The starting design is a nanobody that rests its CDR2 and CDR3 loops against a largely helical, acidic face of the SOS cell division inhibitor from an unclassified Marinobacter. All structures and binding outcomes described here are computed, and none comes from an experiment.

Target sequence: MPLTLEKLDDLNDELRQALVAENWSGFSDLNSLIQPAVEGVMTSLRAGEVSPEAVQERLETLQSLCLEAQGGAERTREEARAALKDIQRNQQATRAYHNVQGGPAG

Starting design: QVQLVESGGGLVQAGGSLRLSCAVSGRTDSVKVSGWFRQAPGKEREFVATIFKLSGVTLYADSVKGRFTISRDTAKNMVFLQMNSLKIEDTALYYCAVITKRGYDSPSDPDDYDYWGQGTQVTVSS

Here is the predicted structure of the unmutated complex.
Amino acid sequence: MPLTLEKLDDLNDELRQALVAENWSGFSDLNSLIQPAVEGVMTSLRAGEVSPEAVQERLETLQSLCLEAQGGAERTREEARAALKDIQRNQQATRAYHNVQGGPAG
Amino acid sequence: QVQLVESGGGLVQAGGSLRLSCAVSGRTDSVKVSGWFRQAPGKEREFVATIFKLSGVTLYADSVKGRFTISRDTAKNMVFLQMNSLKIEDTALYYCAVITKRGYDSPSDPDDYDYWGQGTQVTVSS
């Protein structure tokens, strides 16, 4: 098995583990490895060193992992956005309370 | 075809620190995941920490998060576990282990690890 195919397999394994753990920063760190790994297997494919079926199987796995991570990360961003809105409301209420109590001595 | 030797265990007071080392030899290029597990007397072996080959991403058991740090020196084929703020409950035999197989299910499952060290004893006293 060419080294390029092994590298894509290792990458897919680590992406899957980051996804299962909901480790979005870890998944994001792995993103920079995707393009080089894909370019590597495509070079091996053009050289006749790997079958199109073996490459396609691994690219489908990679695509599935990225799509699933995209949905999970979106849900996480939505939860953070809701929390920030609550914090902002509480900050506004706190400022209004301070203005009543700590306003100018006049 | 991979050999693991742990060191650095010993007796330490609660609140203290220890650093465990794992020397990895043999077919070190086949290692995909490195991890630490521990086993207290009368208990099952439990996951402590893991580090992945490509990303260097780390995972920790909830019981050790913020206190333990797994790290590695790839040039020397060493894996480390820095243990801070040690508690009596951390007393155990600590094992270094690796996954060399492809398609492993979980880095926290000892059944996915195919090579193990002999362990190093950590004893935390009050």

Residues are numbered sequentially along each chain, not by an antibody convention. In the binder's CDR1, K32 forms a salt bridge with target D10. In CDR2, F52 lies against target E14 and Q17, L54 against D10, L11 and E14, and S55 against L30, while K53, L54 and S55 all hydrogen-bond to E14. In CDR3, R102 pairs with target D9 and D13, Y104 rests on D13 and Q17, and G103, Y104 and D105 make backbone hydrogen bonds along D13, R16 and Q17.

Each candidate makes substitutions in the incumbent, the best binder so far, and is compared with it.

## Candidate 1: S106V

What verdict would you give S106V? Unfavourable; predicted binding goes down.

This CDR3 position only grazes target Q17, whether it holds serine or valine, so the contacts do not explain the loss. A branched side chain may suit the loop less well. The starting design remains the incumbent.

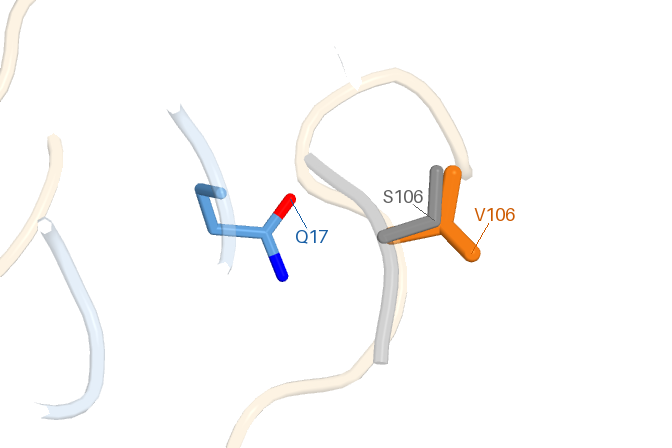
S106V beside target Q17, with the old side chain gray, the new one orange and the target blue. These views use one predicted model apiece and draw its polar contacts as dashes; the text counts only contacts that most of the models share.

## Candidate 2: D105G

If we introduce D105G, does binding go down? No, it is predicted to hold steady.

Glycine keeps the backbone hydrogen bond that aspartate makes from CDR3 to target Q17, which suggests that the acidic side chain is dispensable. With nothing gained, the incumbent stays.

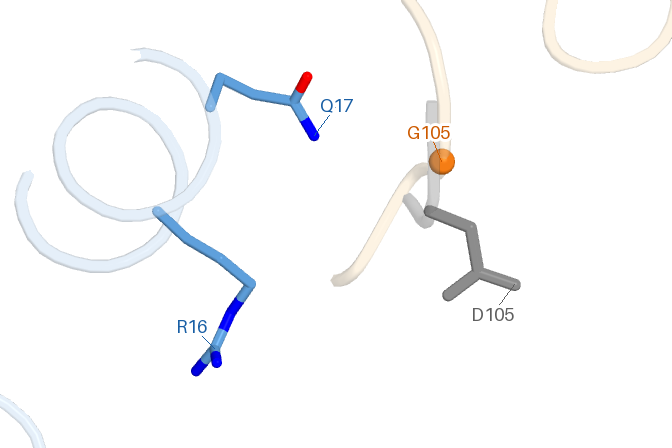
D105G with target R16 and Q17.

## Candidate 3: R102N+G103R

Does R102N+G103R weaken binding? Yes, the prediction is that it does.

In the incumbent's CDR3, R102 forms salt bridges with target D9 and D13, and G103 makes a backbone hydrogen bond to D13. The candidate cannot be placed reliably on the target. Arginine may crowd the spot where glycine approaches the helix, but the two effects cannot be separated. Neither substitution is kept.

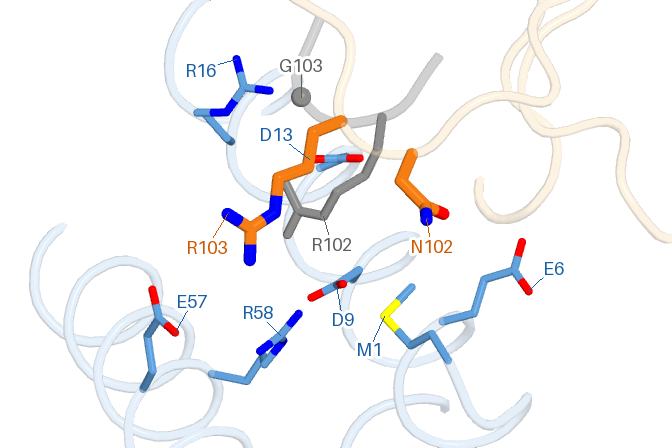
R102N+G103R with nearby target residues, including D9, D13, R16 and R58.

## Candidate 4: F52R+Y104H

Can you tell whether F52R+Y104H damages the interface? Yes, binding is expected to suffer badly.

Binder F52 and Y104 both lay aromatic rings against target Q17, and also against E14 and D13 respectively. With a flexible cation and a smaller polar ring in their places, no dependable binding arrangement emerges. Lost packing is a plausible cause, and the pair is discarded.

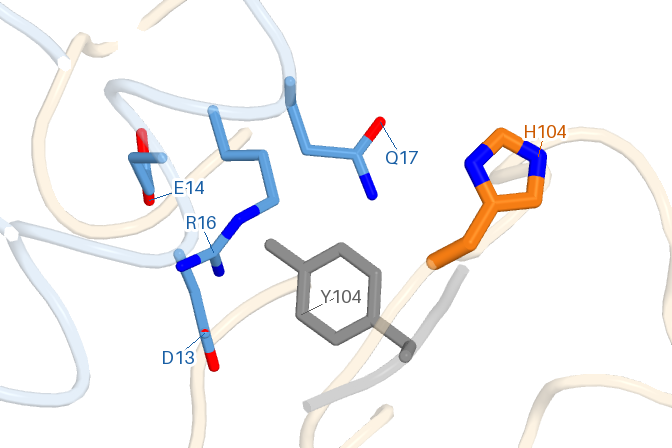
Y104H with target D13, E14, R16 and Q17.

## Candidate 5: G103A+Y104E

Up, down or flat: binding after G103A+Y104E? Down, as modelled.

Binder A103 loses glycine's backbone hydrogen bond to target D13 and only brushes D13 and R16. E104 lies against target R16 but gives up tyrosine's packing and backbone bonds, and neighbouring D105 loses its bond to target Q17. Binder T58 and L59 now reach target N23, suggesting a shifted fit. Another carboxylate may be unwelcome on this acidic face, though alanine could also contribute. The incumbent stays.

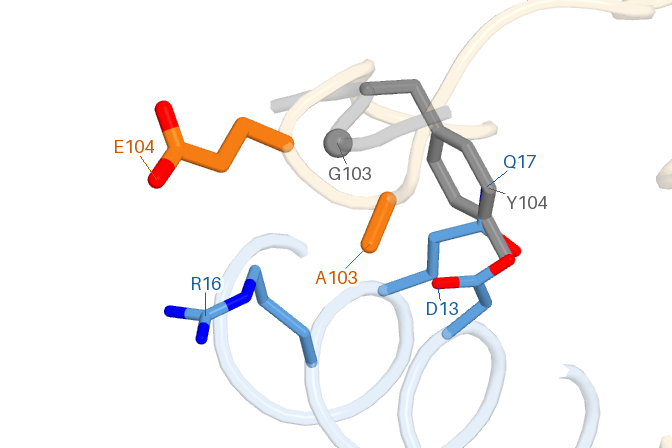
G103A+Y104E with target D13, R16 and Q17, the old binder overlaid on the new pose.

## Candidate 6: F52W+K53L

Is F52W+K53L a gain or a loss for binding? A large predicted loss.

In the incumbent's CDR2, F52 rests on target E14 and Q17, and K53 makes a backbone hydrogen bond to E14. The candidate's placement is too uncertain to read. Tryptophan may be too bulky, or removing a positive charge near the target's acids may be costly. Both substitutions are dropped.

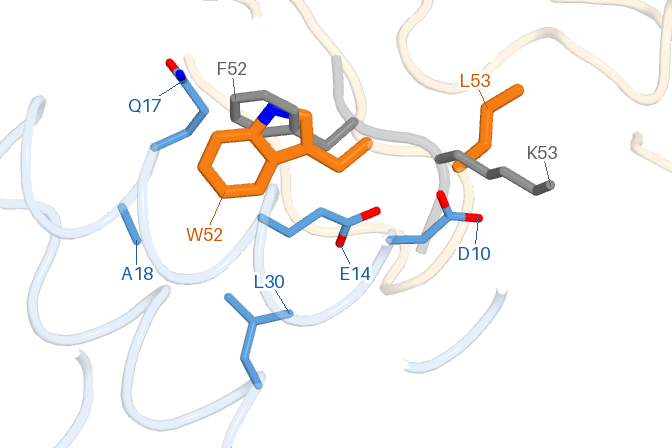
F52W+K53L with target D10, E14, Q17, A18 and L30.

## Candidate 7: S55V+L59I

How would you judge S55V+L59I? Favourable; predicted binding goes up.

At binder position 55, valine gives up serine's hydrogen bonds to target E14 and nestles against D29, L30 and L33. Binder L54 also gains contact with target L30. Nonpolar packing on these leucines seems to repay the lost bonds. Binder position 59 has no lasting target contact before or after, although an indirect contribution cannot be excluded. This candidate becomes the incumbent.

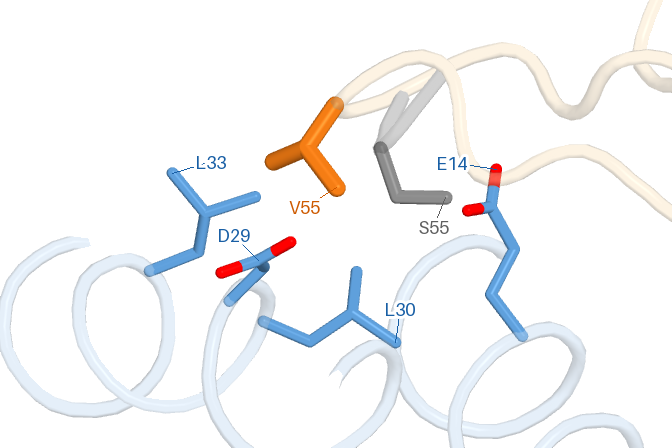
S55V with target E14, D29, L30 and L33.

## Candidate 8: G103A+P107N

If we introduce G103A+P107N, does binding go down? Yes, it drops sharply in the prediction.

In the incumbent's CDR3, G103 hydrogen-bonds to target D13 and P107 leans on Q17. The candidate finds no convincing position on the target. Glycine permits unusual backbone angles and proline restricts them, so replacing both may reshape the loop. Neither substitution is kept.

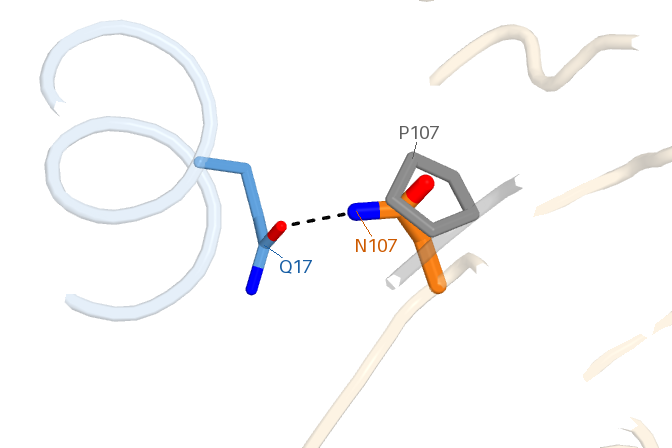
P107N beside target Q17.

## Candidate 9: V57S

Does V57S weaken binding? No, it is predicted to strengthen it.

In CDR2, V57 sits against target G26, whereas serine only skims N23 and G26. Binder V55 also loses contact with target L33, so the contacts offer no clear reason for the gain. A small polar residue may simply suit this edge of the interface. V57S joins the incumbent.

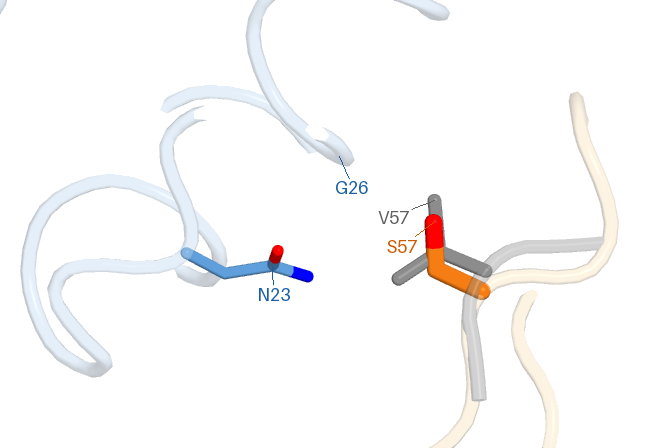
V57S with target N23 and G26.

## Candidate 10: Y104F

Would you say that Y104F damages the interface? Yes, modelled binding suffers.

Binder Y104 lies on target D13 and Q17 and makes a backbone hydrogen bond to R16. Phenylalanine packs and bonds with Q17 alone. Binder K32 loses a salt bridge to target E6, and P107 leaves Q17. Although binder R102 gains a bridge to target D13 and moves away from R58, that does not compensate. The tyrosine hydroxyl may help seat the loop, and Y104 stays.

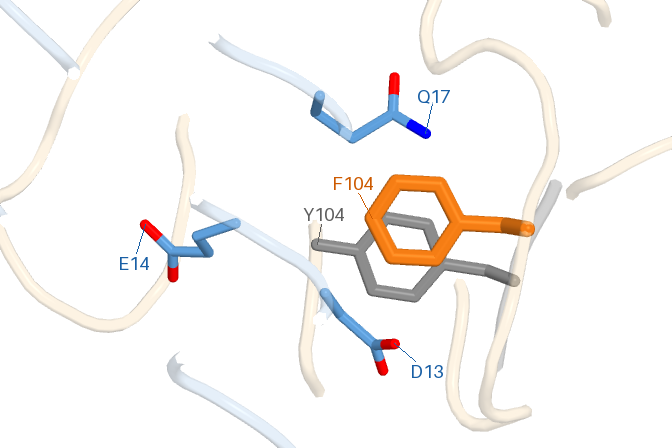
Y104F with target D13, E14 and Q17.

## Candidate 11: L54R+S106F

Up, down or flat: binding after L54R+S106F? Far down, by prediction.

Binder L54 fits among target D10, L11, E14, L30 and L33, while S106 only grazes Q17. The candidate yields no trustworthy complex. Forcing a charge among the target's leucines is a likely penalty, though the bulky phenylalanine may add to it. The pair is discarded.

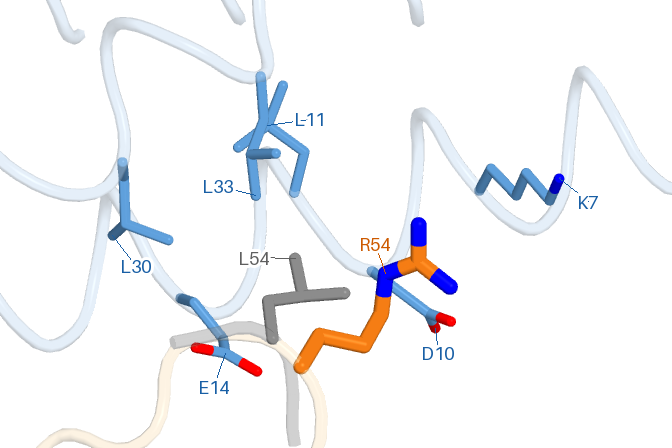
L54R overlaid on the earlier pose, with target K7, D10, L11, E14, L30 and L33.

## Candidate 12: K32R+Y104F

In your view, is K32R+Y104F a gain or a loss? Seemingly a loss for predicted binding.

In CDR1, K32 bridges to target E6 and D10, but arginine keeps only D10. Binder F104 again holds target Q17 while losing D13 and R16, and P107 again leaves Q17. Y104F is unfavourable alone, so arginine evidently fails to rescue it. The incumbent stays.

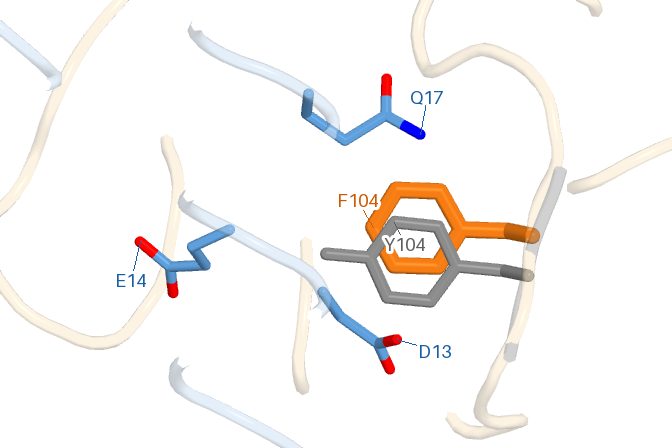
Y104F, from K32R+Y104F, with target D13, E14 and Q17.

## Candidate 13: F52P+L54N

What is your verdict on F52P+L54N? Strongly unfavourable; computed binding falls steeply.

These CDR2 substitutions remove the ring lying on target E14 and Q17 and the leucine reaching L11, L30 and L33. No reliable bound structure results. Proline may distort the backbone, and polar asparagine is probably a poor partner for leucines. Neither is carried forward.

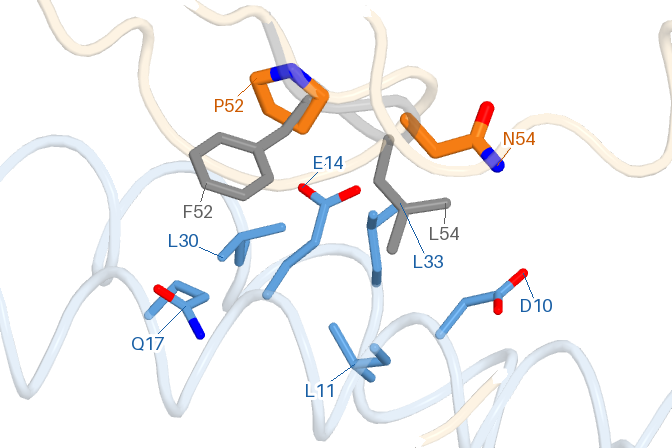
F52P+L54N overlaid on the earlier pose, with target D10, L11, E14, Q17, L30 and L33.

## Candidate 14: D105Y

If we introduce D105Y, does binding go down? Yes, a large drop is predicted.

Tyrosine keeps the backbone hydrogen bond to target Q17 and adds packing there, and binder R102 gains a salt bridge to target D13. However, binder G103 loses its bond to D13, and K32 its bridge to target E6. Since glycine is tolerated here, the trouble is probably the ring's bulk more than the missing charge. The incumbent stays.

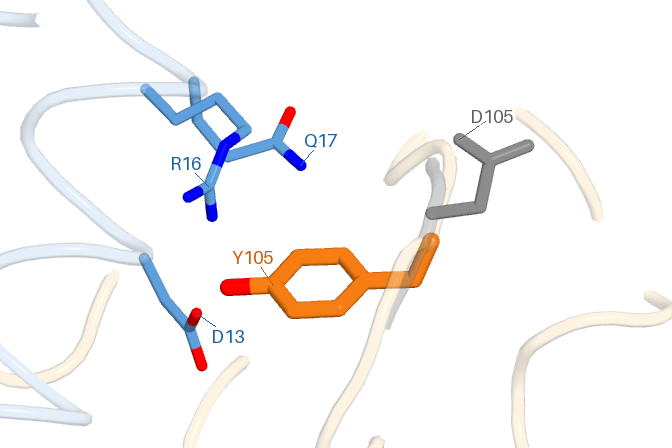
D105Y with target D13, R16 and Q17.

## Candidate 15: R102S+D105N

Does R102S+D105N weaken binding? No, the modelled binding is stronger.

The incumbent's R102 pairs with target D9 but also sits near the positively charged target R58. Serine gives up both interactions and lightly touches D9 and D13. Binder N105 keeps the backbone bond to target Q17 while shedding a negative charge. Relief of repulsion could explain the gain, but neither substitution is tested alone. Both enter the incumbent.

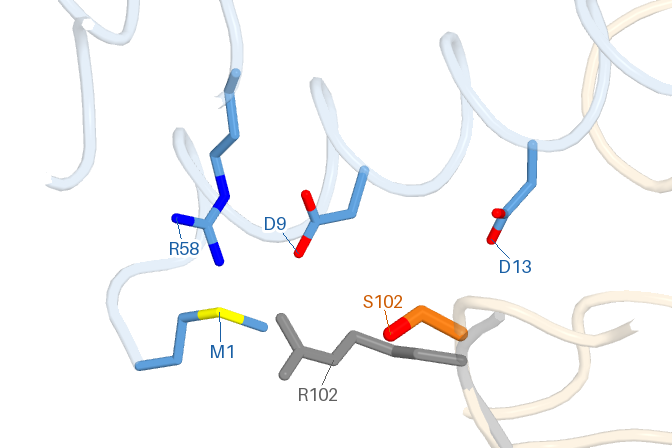
R102S with target M1, D9, D13 and R58.

## Candidate 16: K101R+P107Q

Can you tell whether K101R+P107Q damages the interface? It appears not to; binding is expected to hold.

In CDR3, neither lysine nor arginine at position 101 engages the target consistently. Q107 preserves proline's packing against target Q17 and adds a backbone hydrogen bond, while binder I59 reaches target A21. These extra contacts bring no clear benefit, so the incumbent stays.

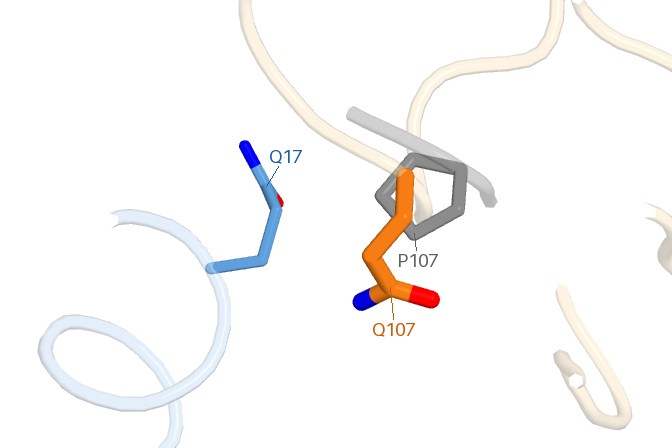
P107Q beside target Q17.

## What the predictions favour

The best design carries S55V+V57S+L59I+R102S+D105N. It is predicted to bind far better than the starting design, through a confidently modelled interface.

Final design: QVQLVESGGGLVQAGGSLRLSCAVSGRTDSVKVSGWFRQAPGKEREFVATIFKLVGSTIYADSVKGRFTISRDTAKNMVFLQMNSLKIEDTALYYCAVITKSGYNSPSDPDDYDYWGQGTQVTVSS

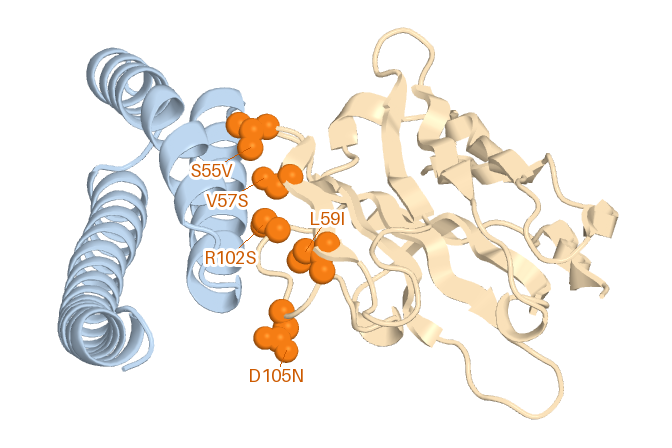
The final complex, with the target pale blue, the binder pale orange and side chains that differ from the start as orange spheres.

The predictions favour a binder with a nonpolar CDR2 patch: F52 against target E14 and Q17, L54 among target L11, L30 and L33, and V55 on D29 and L30. A small polar serine suits binder position 57. Binder lysines meet the nearby acids, K32 pairing with target E6 and D10, and K53 with D10.

In CDR3, they favour glycine at 103, tyrosine at 104 and a compact residue such as asparagine at 105, making backbone bonds to target D13, R16 and Q17. Serine fits at binder positions 102 and 106, and proline or glutamine at 107.

They disfavour phenylalanine at 104, tyrosine at 105 and valine at 106. Every candidate replacing F52, L54 or G103 also loses predicted binding, though always alongside a second substitution, so those residues are safest left in place.